# Side-chain changes at a nanobody interface with a BadM/Rrf2 regulator

The target was a BadM/Rrf2 family transcriptional regulator from Sinorhizobium: MSDTRLARMLHVLVHMHLLGGGETSETIAKMLNTNPVVVRRTMAALKEKGIVRSAGGRSGGWRIAKGADEITVEQVHDALQTGSAFSIALSRDHITCPVEGAVNTFLDQAMADAERALRTRFAGTTIQDLANAFV

The starting binder was a nanobody (VHH): EVQLVESGGGLVQPGGSLRLSCAASDYDVSDYSNGWYRQAPGKGREFVAAILIGGSTNYADSVKGRFTISRDNSKNTVYLQMNSLRAEDTAVYYCAALELGPGDKMYWGQGTQVTVSS

The site centred on a target helix bearing H11, H15, L18 and L19. It extended through G20 to the strand residues G22, E23 and R63, and also took in K30, M31 and the terminal V135. Numbering is sequential along each chain and follows no antibody scheme.

All structures and binding effects described here were computed, and would need to be confirmed by experiment. Each mutant was compared with the parent sequence, meaning the best design at that point, and its changes were carried forward only where stated.

## CDR2 and the approach to the target helix

S56L replaced a CDR2 serine that had no steady contact with the target. The mutant's predicted engagement remained about the same. The leucine only grazed target T24, probably burying too little surface to matter.

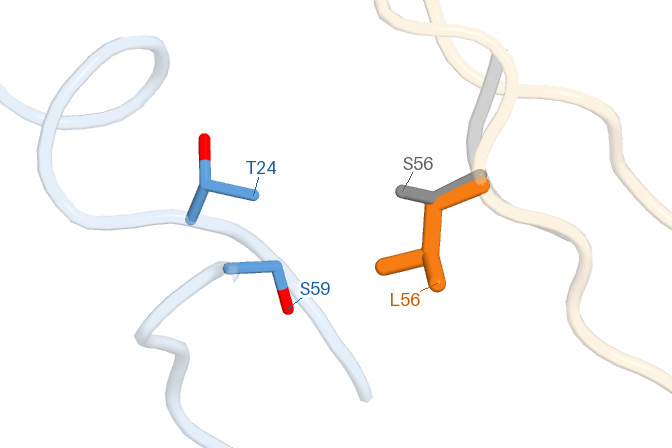
S56L beside target T24 and S59, with the old side chain in gray, the new one in orange and target residues in blue. The close-ups each come from a single predicted structure, whose polar contacts are dashed; some don't hold up in repeat predictions, and the text doesn't count them.

S33R and L100M altered a CDR1 serine resting on target L19 and a CDR3 leucine lying against target K30 and M31. The pair was predicted to be a large setback. The binder could not be placed reliably. Arginine may have been too bulky and polar beside L19, although its effect could not be separated from the methionine's.

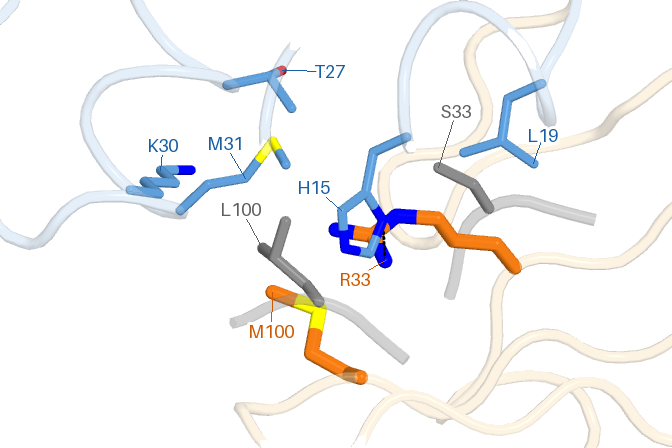
S33R and L100M with target H15, L19, T27, K30 and M31.

A50I enlarged a CDR2 alanine touching target L19, while D104S shortened a CDR3 aspartate hydrogen-bonded to target H11 and H15. Together they hurt modelled binding severely. No dependable arrangement of the complex emerged, leaving crowding at L19 and loss of the histidine bonds as possible causes.

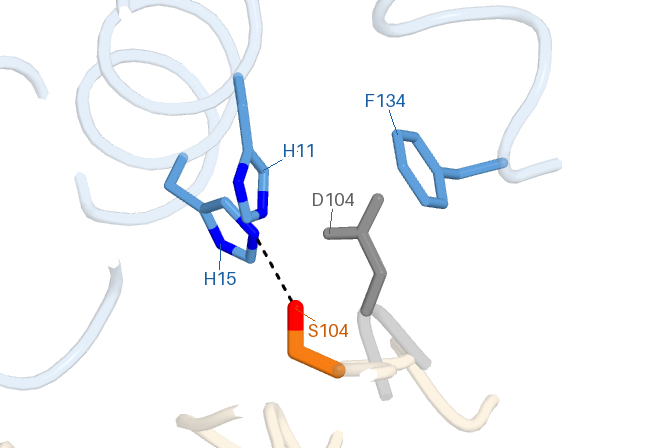
D104S with target H11, H15 and F134.

L98E and L100V changed two CDR3 leucines, the first lying against target H15 and L19 and the second against K30 and M31. This binder was expected to engage the target far less tightly than the parent sequence. Its position was uncertain, but burying a carboxylate against leucine would plausibly be costly, and valine may have lacked the reach to meet M31.

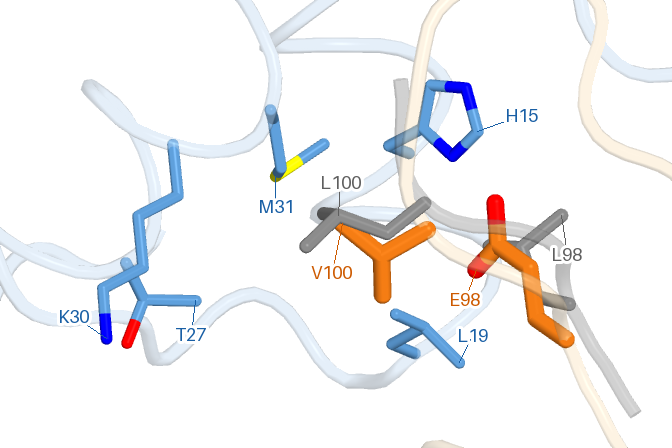
L98E and L100V with target H15, L19, T27, K30 and M31.

## CDR1 and CDR3 around target L19

S33G removed the binder's serine side chain from its place against target L19. Predicted engagement intensified, and the mutant became the parent sequence. Glycine itself hardly met L19, but binder L98 gained contact with target L18, and framework Y37 and R45 settled against target V135. Removing the side chain may have let the nanobody seat itself better on the helix.

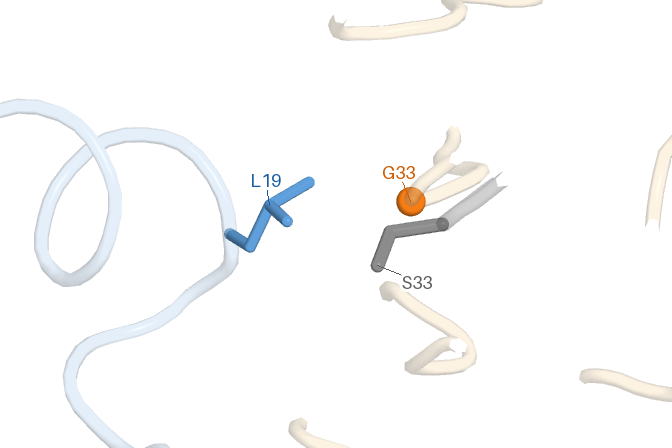
S33G beside target L19.

G33R and L100W put large side chains in place of that glycine, which skimmed target L19, and the CDR3 leucine, which now rested only on target M31. In the calculations this was a major setback. No trustworthy binding geometry was found, as with the earlier mutant carrying R33. That recurrence suggested limited room at position 33, without excluding a cost from tryptophan.

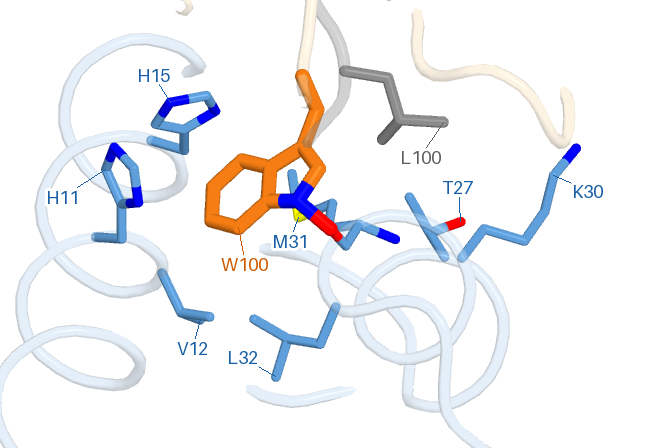
L100W among target H11, H15, T27, K30 and M31.

L98Y replaced the binder leucine spanning target H15, L18 and L19, and G101H replaced a CDR3 glycine with no lasting target contact. The changes greatly hurt predicted binding. The complex was too uncertain for contacts to be read. Tyrosine may have overfilled the leucine's space, or the loop may have needed glycine's backbone freedom.

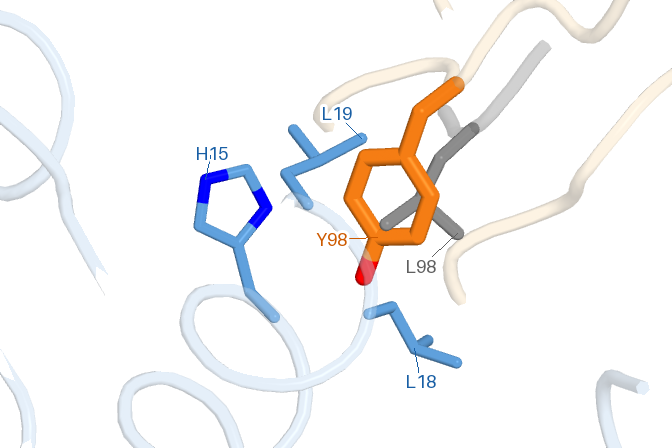
L98Y with target H15, L18 and L19.

## The surfaces around target E23 and F134

G54E added an acidic side chain at a CDR2 position that made no consistent contact. The resulting binder was computed to engage about as tightly as the parent sequence. The glutamate lay against target T24 and hydrogen-bonded to T27, but also approached the negatively charged E23. Repulsion may have cancelled the value of the new contacts.

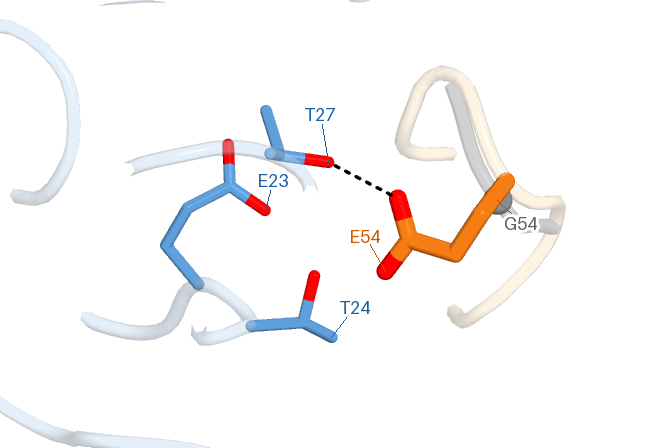
G54E with target E23, T24 and T27.

L100Y and D104M changed the CDR3 leucine on target M31 and the aspartate that, in this parent sequence, leaned on target F134. Modelled engagement strengthened, and both changes were carried forward. Y100 spread across target H15, L19, T27 and M31 and hydrogen-bonded to E23. M104 met target H11, V14, H15 and F134, while the backbone of binder E99 gained a hydrogen bond to H15.

Tyrosine offers a broad ring tipped with a hydroxyl, which probably suited a largely nonpolar patch with an acid at its edge. Flexible, uncharged methionine may likewise have matched V14 and F134 better than aspartate did. Neither change was tested alone, so the gain belonged to the pair.

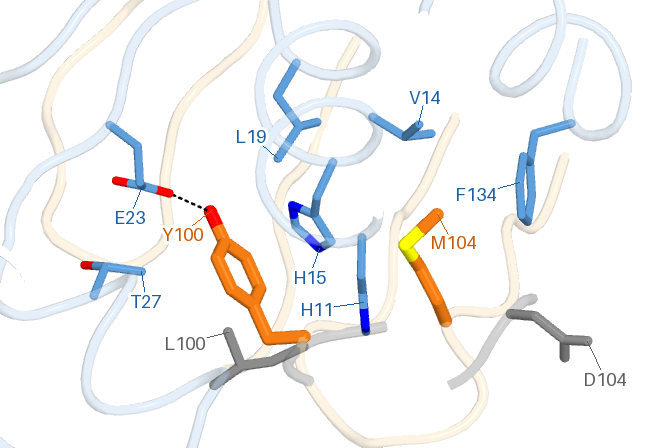
L100Y and D104M with target H11, V14, H15, L19, E23, T27 and F134.

Y100L reverted the tyrosine that bridged target H15, L19, E23, T27 and M31, while M106R replaced a CDR3 methionine touching target L18 and F134. The combination was a large predicted setback, and no credible bound structure resulted. Because earlier parent sequences had accommodated L100, a charge on the hydrophobic L18 and F134 surface was a reasonable suspect, perhaps compounded by losing the tyrosine contacts.

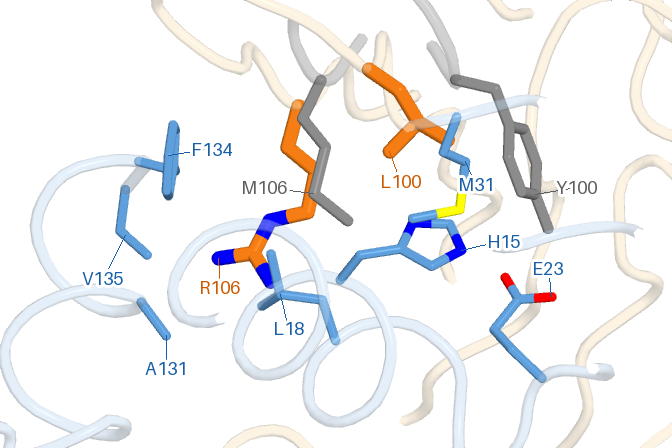
Y100L and M106R with target H15, L18, E23, M31, F134 and V135.

L52V shortened a CDR2 leucine lying on target L19 and E23, and S56L again replaced the serine that lacked a steady partner. The pair helped predicted binding, and both changes entered the parent sequence. V52 kept the leucine's partners, L56 rested on target G22 and T24, and binder N58 gained packing against L19. S56L alone had made little difference in the starting design, so the smaller valine may have let the loop bring L56 closer. The other changes acquired in between could also have contributed.

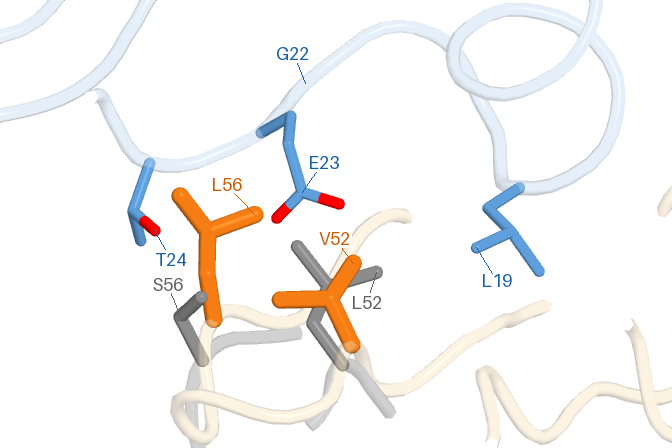
L52V and S56L with target L19, G22, E23 and T24.

## The H15 and L19 face and its margin

G33E introduced a carboxylate where the binder's glycine only brushed target L19. This binder was predicted to hold the target far less tightly than the parent sequence. E33 touched target H15 and L19 but sat near the like charge of E23. Although binder Y100 gained contact with target K30, Y37 lost target V135, V52 lost L19, and the E99 backbone bond to H15 disappeared. Bulk and repulsion together probably disturbed the surrounding interface.

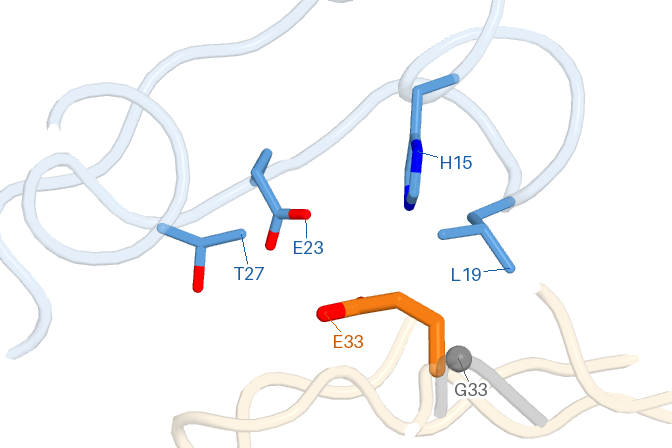
G33E with target H15, L19, E23 and T27.

G33W placed a large, uncharged ring system at the same lightly contacting position beside target L19. Computed engagement faded sharply, and the binder had no well-defined placement. Since tryptophan fared poorly without carrying a charge, size was the simplest explanation that covered every residue tried here.

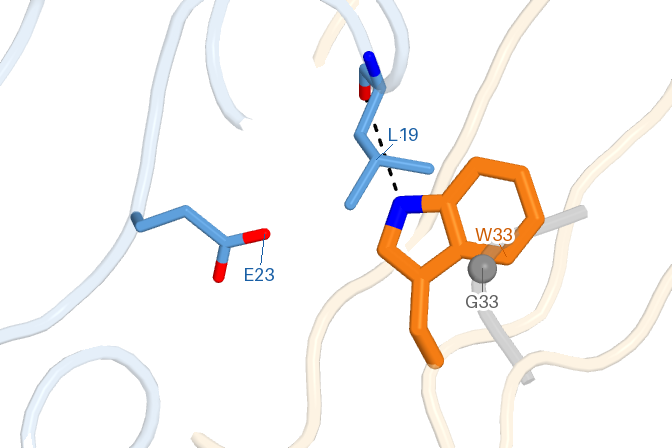
G33W with target L19 and E23.

L98G removed the binder side chain covering target H15, L18 and L19, and E99K reversed the charge of the neighbour whose backbone bonded to H15. The predictions made this a severe setback. Both new residues had only glancing contact with H15. Lost hydrophobic packing was a likely cause, though a looser loop or the lysine could also have disrupted the backbone bond.

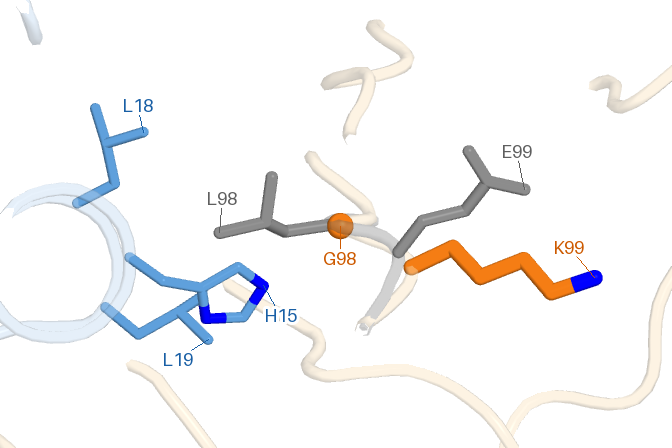
L98G and E99K with target H15, L18 and L19.

L56K and L98M exchanged two binder leucines, one on target G22 and T24 and the other on H15, L18 and L19. They hurt expected binding greatly. K56 lost the leucine's packing and approached the positively charged target R63. M98 retained its predecessor's partners, but binder N58 no longer packed against L19, and the E99 bond to H15 was lost. Repulsion at position 56 offered a plausible explanation, although methionine's different shape may also have shifted CDR3.

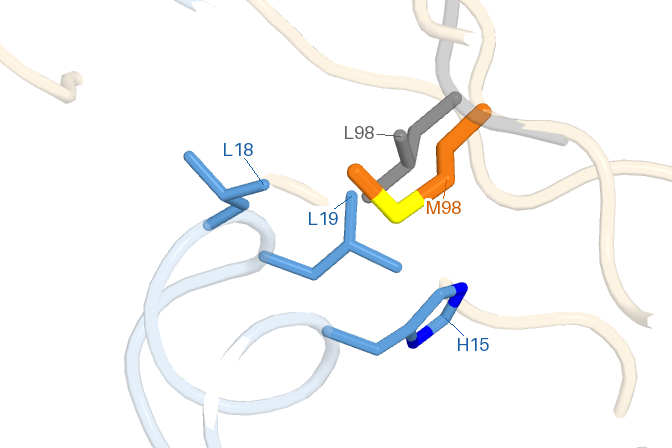
L98M with target H15, L18 and L19.

## The interface as a whole

The best design carried S33G, L52V, S56L, L100Y and D104M. It was predicted to bind far better than the starting nanobody, and its interface was modelled with confidence.

Its sequence was: EVQLVESGGGLVQPGGSLRLSCAASDYDVSDYGNGWYRQAPGKGREFVAAIVIGGLTNYADSVKGRFTISRDNSKNTVYLQMNSLRAEDTAVYYCAALEYGPGMKMYWGQGTQVTVSS

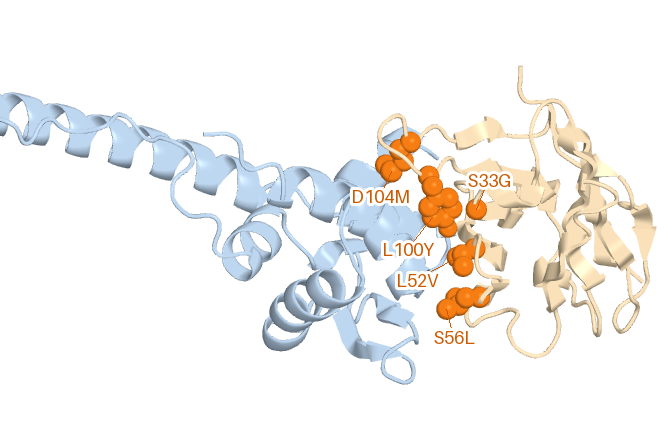
The final complex, with the target in pale blue, the binder in pale orange and side chains that differ from the start as orange spheres.

The predictions favored a mostly hydrophobic cover over target H15, L18 and L19, supplied by binder F47, A50, V52, L98 and Y100, with glycine leaving room at position 33. Tyrosine at 100 combined ring packing with a hydrogen bond to target E23. Methionines at 104 and 106 covered target V14, L18 and F134, and leucine at 56, in company with V52, reached target G22 and T24.

Hydrogen bonds surrounded this core. Binder N58 bonded to target R63 and the backbone of L19 and G22, and the E99 backbone bonded to target H15. Framework Y37 and W108 bonded to the target backbone at L18 and F134, respectively.

The predictions argued most directly against bulk at binder position 33. With less certainty, because the changes came in pairs, they also disfavored replacing L98, placing a charge at 98 or 106, and bringing a positive side chain near target R63. Acidic side chains near target E23 brought no predicted benefit, even when they made new contacts.